Designing a minibinder against ArsD

The target was the arsenical resistance operon transcriptional repressor ArsD from Longimonas.

Target sequence: MPLPTFSASLNRTKATMPKEATMPTIDVFDPPMCCSTGVCGPEADETLVAFSGALRKLRRHGAEVTRYNPSTTPEAFMDTAVVYDALMDDGHDVLPLILVDGEIVHTGDYPSRDELNQLVGLEPA

Starting binder sequence: DESTEKRMREMEEYFEKALESGNYSEKQKELIRKEFKALKAWYELIEKAKAGELTKKEQRELFRDEFEILKKFDEELEELLEEEAEEEEEEN

In silico complex, binder last:
Amino acid sequence: MPLPTFSASLNRTKATMPKEATMPTIDVFDPPMCCSTGVCGPEADETLVAFSGALRKLRRHGAEVTRYNPSTTPEAFMDTAVVYDALMDDGHDVLPLILVDGEIVHTGDYPSRDELNQLVGLEPA
Amino acid sequence: DESTEKRMREMEEYFEKALESGNYSEKQKELIRKEFKALKAWYELIEKAKAGELTKKEQRELFRDEFEILKKFDEELEELLEEEAEEEEEEN
Repeated sequence: MPLPTFSASLNRTKATMPKEATMPTIDVFDPPMCCSTGVCGPEADETLVAFSGALRKLRRHGAEVTRYNPSTTPEAFMDTAVVYDALMDDGHDVLPLILVDGEIVHTGDYPSRDELNQLVGLEPA
Repeated sequence: DESTEKRMREMEEYFEKALESGNYSEKQKELIRKEFKALKAWYELIEKAKAGELTKKEQRELFRDEFEILKKFDEELEELLEEEAEEEEEEN
């Protein structure tokens, strides 16, 4: 298990993001499969519902939350270099992809509420 | 590869379920089929890029074109859904 000390000093998310003064900017890049077209099936995905609820709670507490979909906001996927590069290098499985303050923190699935809170700096790992 | 095939199968099942639901007019179904075809092309284009089969210029141009096609069909379907819902309200 190499290199713990340098990353440990950088991984002080709880101390670097005070909730009252500055809240994170969260950008979610969704896969192209659903909802923007009205083609979503009659069944809601429970994971998606829970994730959307977690984002709404973060937005209520001041986080700047934006979601992107290839059908409605395709330009974001091309113009956000870290996202475009991830798609071209690693393929579509990188979606959904989550940025916090412009950095990739999660890829490939939707995190739980607790995981999302840790990723945005509200709870330590 | 395997995860790509799984995602494409899930997408196909999703669109097939939608087309069989009875919730859409024949015009809406036609647009749904076009959007599905465009989504398949999007996945295939990503696989070519990942395999190194495209220059960086080709990647950007082709992805821009494919995204614009998806956006066009999404907007057309949304408009058609709104128009047909309004027509049903006016009749009864």

All structures and effects described here were predicted, and none rests on a binding measurement.

The first mutant combined R7H, I46Q, R60H and L70D, and was predicted to impair binding severely. In the starting design, binder R7 on helix 1 lay against target H92 and formed a salt bridge with D93. Binder I46 on helix 2 covered target G91 and H92, while R60 on helix 3 engaged target M78, D79 and Y84, and L70 grazed target S71. The mutant could not be placed reliably on the target. Losing charge pairs and nonpolar surface together may explain this, but no single edit could be blamed.

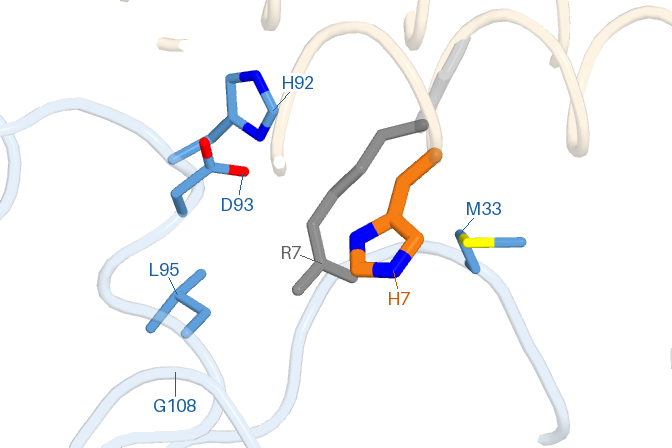
R7H laid onto the earlier pose near target H92 and D93, with the old side chain gray, the new one orange and target residues blue. These views use one predicted model apiece and draw its polar contacts as dashes; only those that persist from model to model count as bonds in the text.

With S3N, L39F, W42F and K50I, the binder was far less likely to bind, by the model, and had no dependable pose. Binder S3 had hydrogen-bonded to target D93, L39 and W42 had both rested on target P32, and K50 had lain against target D90. Enlarging L39 while shrinking W42 plausibly spoiled the fit around the proline ring.

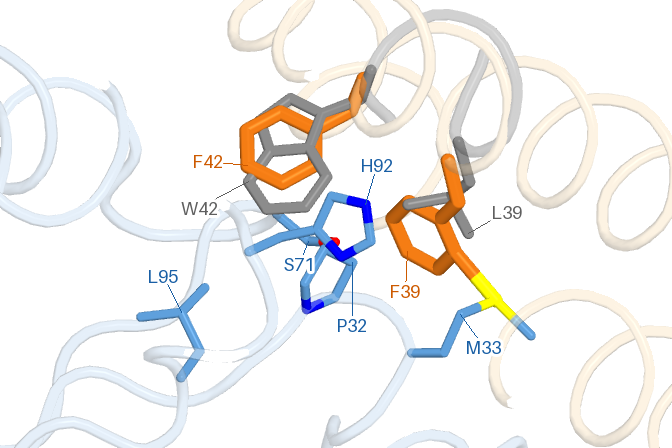
L39F and W42F near target P32, M33 and H92.

Y24F, E35D, Y43F and E47L together were expected to reduce affinity sharply. Binder Y24 had hydrogen-bonded to the backbone of target G38, which phenylalanine cannot do without a hydroxyl, and Y43 had leaned on target P32 and H92. Binder E35 had only brushed the target, and E47 had no lasting contact. No convincing complex emerged to show which change mattered.

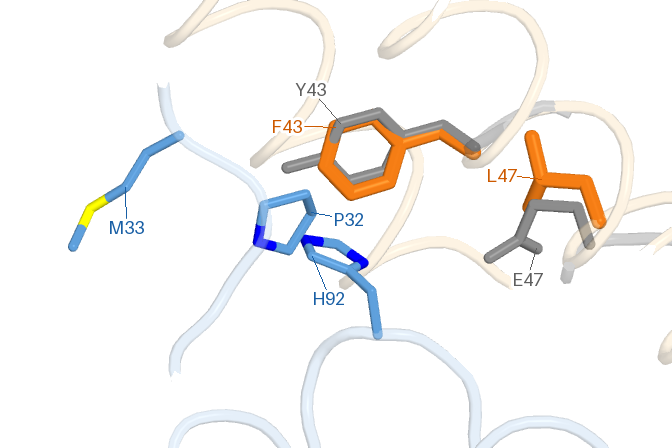
Y43F and E47L beside target P32, M33 and H92.

The pair F15Y and E35L left predicted binding about the same. Binder F15 had touched target V39, whereas Y15 found no regular partner, and L35 merely skimmed target S71. The contact of binder I32 with V39 and the hydrogen bond from Y24 to G38 also disappeared, suggesting that these links to the target loop were dispensable. The starting design remained the running best.

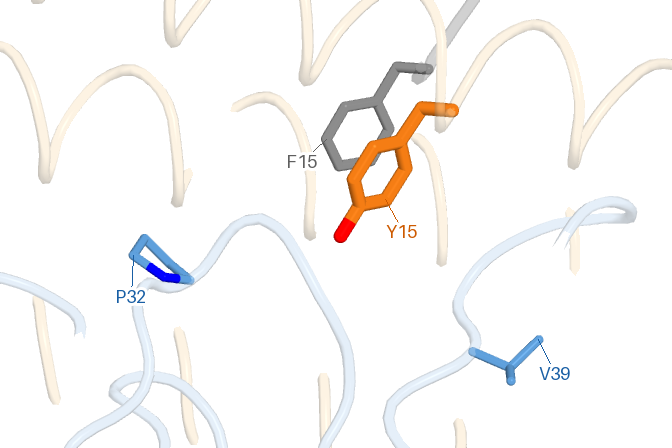
F15Y with target P32 and V39.

On its own, R60E made the modelled interface deteriorate badly. The binder's arginine had lain along target M78, hydrogen-bonded to its backbone and formed a salt bridge with D79, while its own backbone bonded to target Y84. Glutamate cannot donate the side-chain hydrogen bond and would put a negative charge near D79, a likely reason that no trustworthy pose remained.

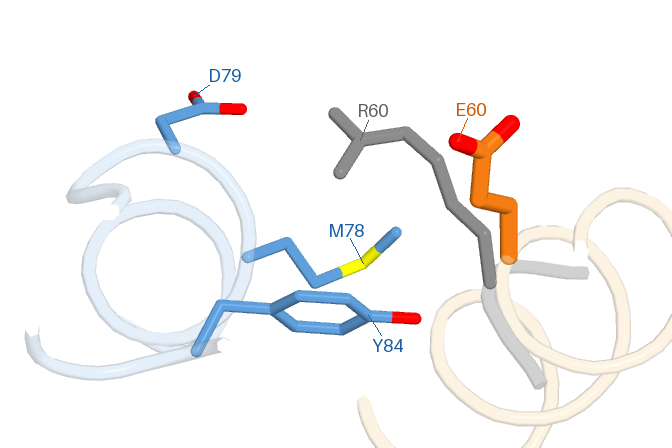
R60E next to target M78, D79 and Y84.

A mutant carrying R7Y, Y43L, R64G and L70R was much less likely to bind, by the model. It removed the binder's salt bridge to target D93, the aromatic ring against target P32 and H92, and the side chain resting on target M78, and it put a charge near target S71. Glycine could also have loosened helix 3, although without a reliable pose these causes could not be separated.

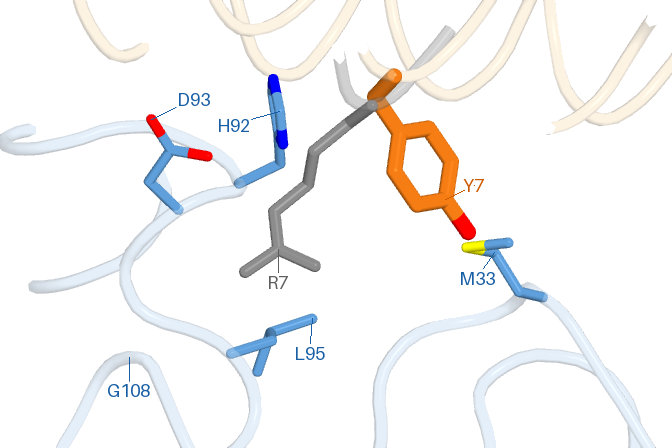
R7Y superimposed on the earlier pose, near target H92, D93 and L95.

W42N with E47K was predicted to impair binding greatly, and the binder's placement became uncertain. Binder W42 had spread its broad ring over target P32 and H92, a surface that a small polar asparagine could hardly cover. That seemed the likelier cause, since E47 had no consistent contact, but the charge reversal was not tested alone.

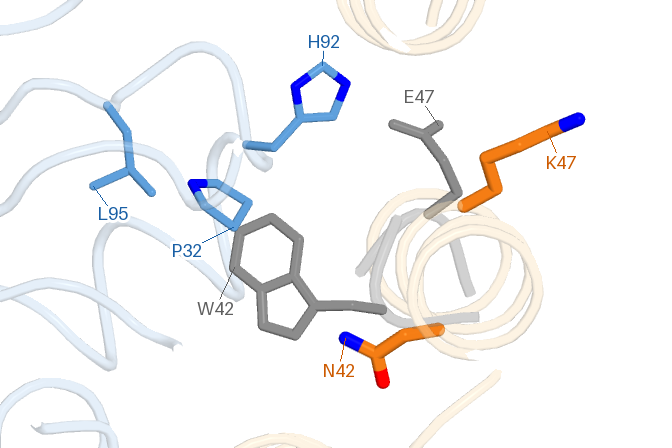
W42N and E47K overlaid on the earlier pose, with target P32, H92 and L95.

For I46L and E47L, the expected loss of affinity was again large, with no credible pose. Binder I46 had fitted against target G91 and H92, and leucine, though equal in size, branches farther from the backbone and may have fitted poorly. The loss of the neighbouring glutamate could equally have contributed.

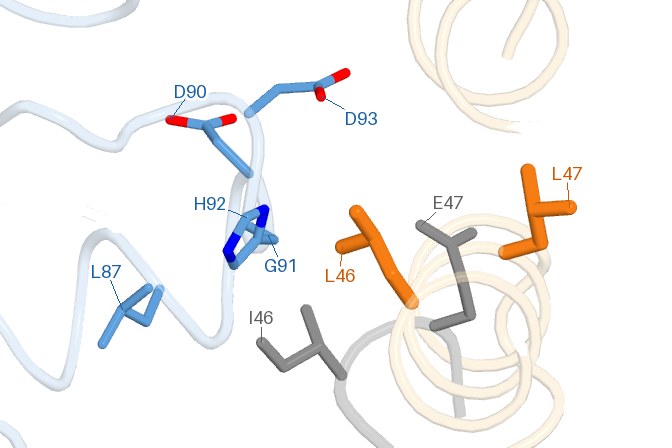
I46L and E47L facing target L87, G91 and H92.

K56P and L81F, both on binder helix 3, made no appreciable difference to predicted binding and were not kept. P56 just reached target Y84, where the lysine had made no sustained contact, and F81 grazed target T37 as the leucine had. Both positions appeared peripheral.

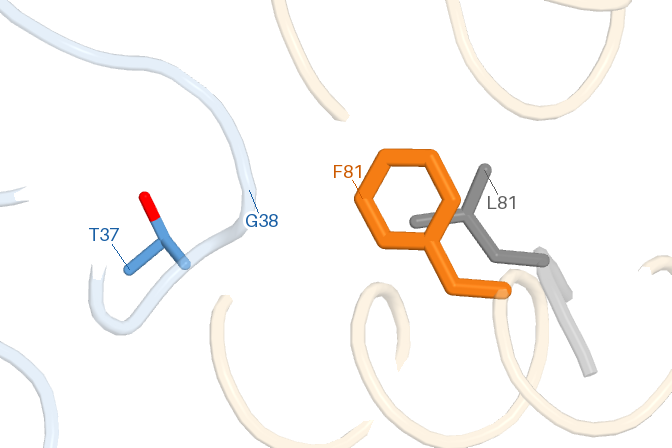
L81F near target T37 and G38.

The modelled interface deteriorated drastically with R7S, F15W, K50D and D74Y, leaving no well-defined complex. Binder R7 could no longer pair with target D93, a bulkier ring replaced the one on target V39, and position 50 brought an acid toward target D90. Binder D74, which had hydrogen-bonded to target S36 and touched T37 and S71, became much larger. Repulsion and crowding were both plausible.

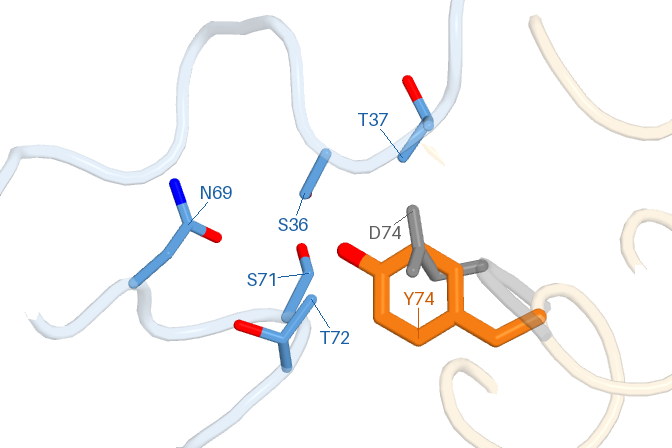
D74Y placed on the earlier pose, among target S36, T37, S71 and T72.

The single edit E10W was expected to reduce affinity. Binder E10 had made only glancing contact with target M33, and the mutant lacked a reliable pose. The old contact explained little, though tryptophan may have been too bulky for this spot on helix 1.

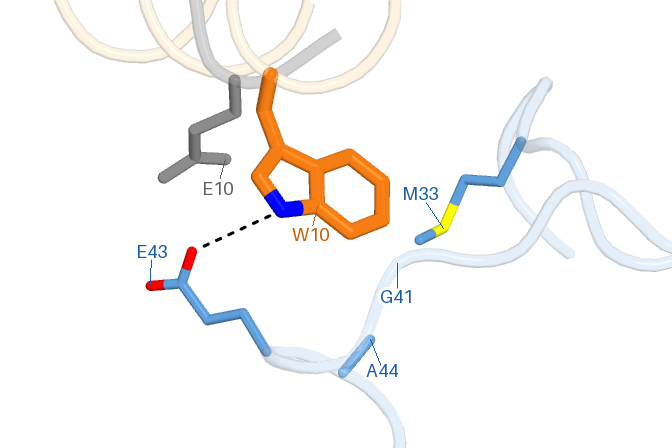
E10W near target M33, G41 and E43.

L77A, also made alone, left the binder less likely to bind, by the model. Binder L77 had met target V39 in a hydrophobic contact that alanine is probably too short to keep, and the pose became doubtful. Because other V39 contacts had been lost harmlessly, the leucine may also have been supporting the binder's own fold.

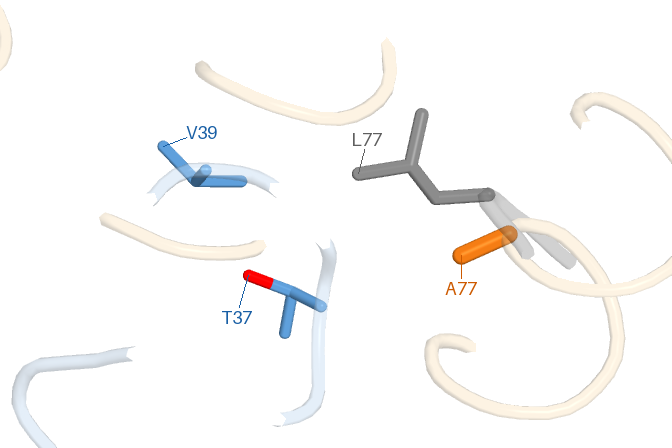
L77A shown on the earlier pose with target T37 and V39.

R7I and D74H were predicted to improve binding, and this mutant became the running best. Binder I7 still rested on target H92 but gave up the salt bridge to D93, which was therefore not essential. Binder H74 hydrogen-bonded to the backbone of target S36, kept the contacts with T37 and S71, and added packing against S36 and T72. Histidine offers both a flat ring and hydrogen bonding, which may suit these small polar residues, though the gain belonged to the pair.

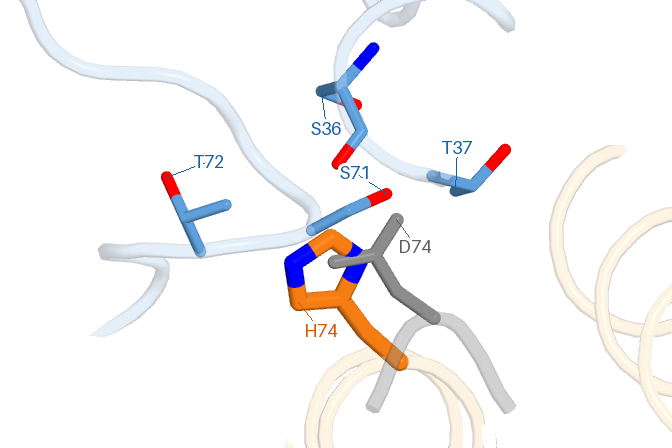
D74H with target S36, T37, S71 and T72.

Adding D1G, E30T, E35Q and F67V was expected to enhance affinity further, and all four were carried forward. Binder positions 1 and 30 had no steady contact before or after, and Q35 only brushed target S71. Binder F67 had covered target P70, P74, F77 and M78, whereas V67 sat on P74, E75 and M78. Binder W42 and F63 now reached target F77, and F63 also met Y84, so the smaller valine may have let these rings settle closer. The hydrogen bond from binder T4 to target H92, a salt bridge from binder K71 to target E75, and the H74 contact with S71 were lost. The other edits each removed a negative charge, which might also have helped against an acidic target.

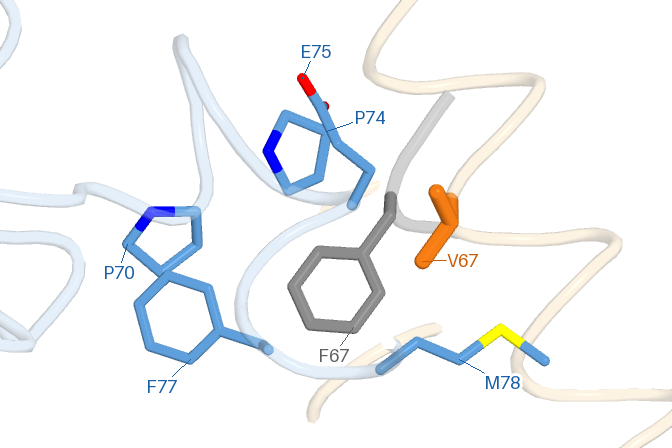
F67V against target P70, P74, E75, F77 and M78.

With R64M, the running best was about as likely to bind as before, by the model, so the edit was dropped. Methionine lay on target M78 as the binder's arginine had, and binder W42 picked up target L95. The position seemed to need a long side chain for packing more than a charge.

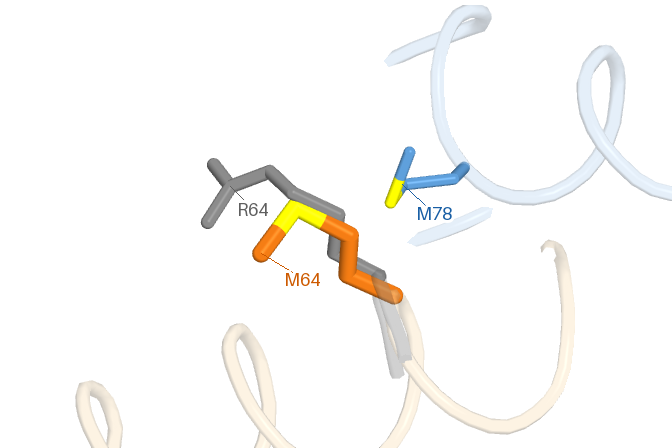
R64M beside target M78.

I46T had little effect on expected affinity and was also set aside. Binder I46 had by then touched target L87, G91 and H92, while threonine kept only G91. Elsewhere, binder F36 reached target M33, W42 reached L95, and E47 hydrogen-bonded to the H92 backbone, perhaps offsetting the loss. Threonine shares isoleucine's branching near the backbone, unlike the glutamine and leucine tried earlier, but those came with other edits and on a different design.

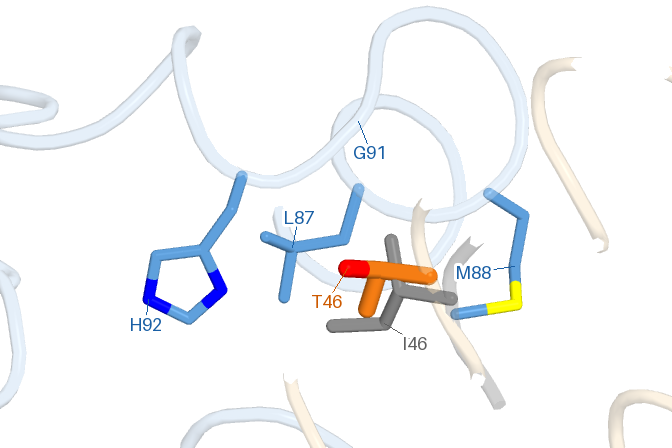
I46T near target L87, M88, G91 and H92.

The modelled interface was essentially as good with V67I as without it, and valine stayed. Isoleucine touched the same target residues, P74, E75 and M78, and binder W42 again gained L95. The extra carbon apparently fitted without adding anything useful.

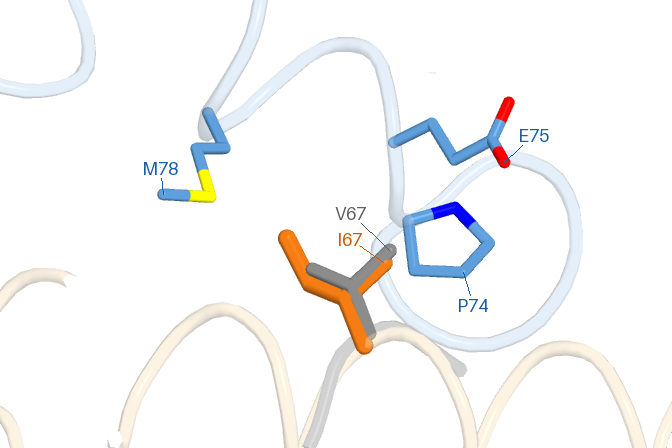
V67I with target P74, E75 and M78.

F36H, on binder helix 2, was predicted to improve binding and was kept. Neither phenylalanine nor histidine held a steady contact with the target. Binder T4 regained its hydrogen bond to target H92 and W42 met L95, while binder R60 stopped packing on target M78. The L95 contact had also appeared in neutral mutants, so the benefit was probably indirect and was not clearly explained by the contacts.

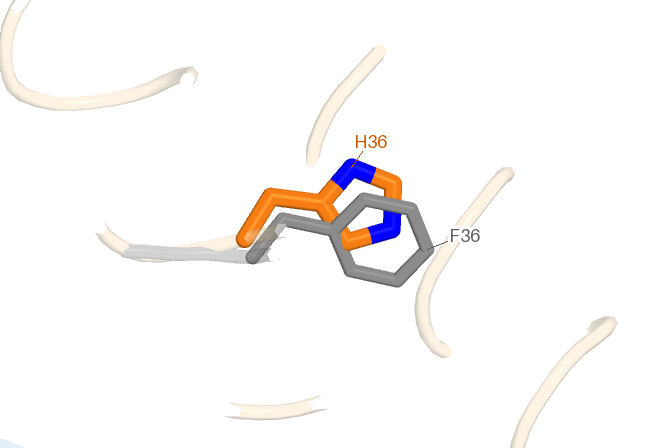
F36H, with no target residue near enough to be drawn.

This mutant was the overall best, carrying D1G, R7I, E30T, E35Q, F36H, F67V and D74H. It was far more likely to bind than the starting design, by the model, and its interface was predicted with confidence.

Final binder sequence: GESTEKIMREMEEYFEKALESGNYSEKQKTLIRKQHKALKAWYELIEKAKAGELTKKEQRELFRDEVEILKKFHEELEELLEEEAEEEEEEN

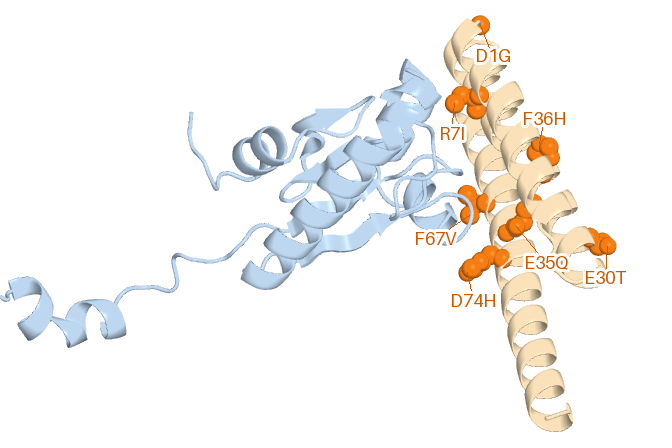
The whole final complex, with the target pale blue, the binder pale orange and side chains that differ from the start as orange spheres.

The predictions favored a binder that covered two largely nonpolar areas of ArsD. Around target P32, L87, G91, H92 and L95, they favored binder L39, large aromatics at 42 and 43, and isoleucine or threonine at 46. Across target P74, F77, M78, Y84 and M88, they favored F63, a long side chain at 64 and a compact branched one at 67. At the edges, binder M11 and Y14 rested on target M33, S3 hydrogen-bonded to D93, T4 and E47 bonded to H92, and the K50 backbone bonded to that of M88. Isoleucine at 7 and histidine at 74 were favored as a pair, and histidine at 36 on its own, while the binder's early contacts with target V39 did not persist.

The clearest things to avoid were an acid in place of binder R60, tryptophan at 10 and alanine at 77. Replacing W42, Y43, E47 or K50 also looked risky in the predictions, although those positions were only ever changed alongside others.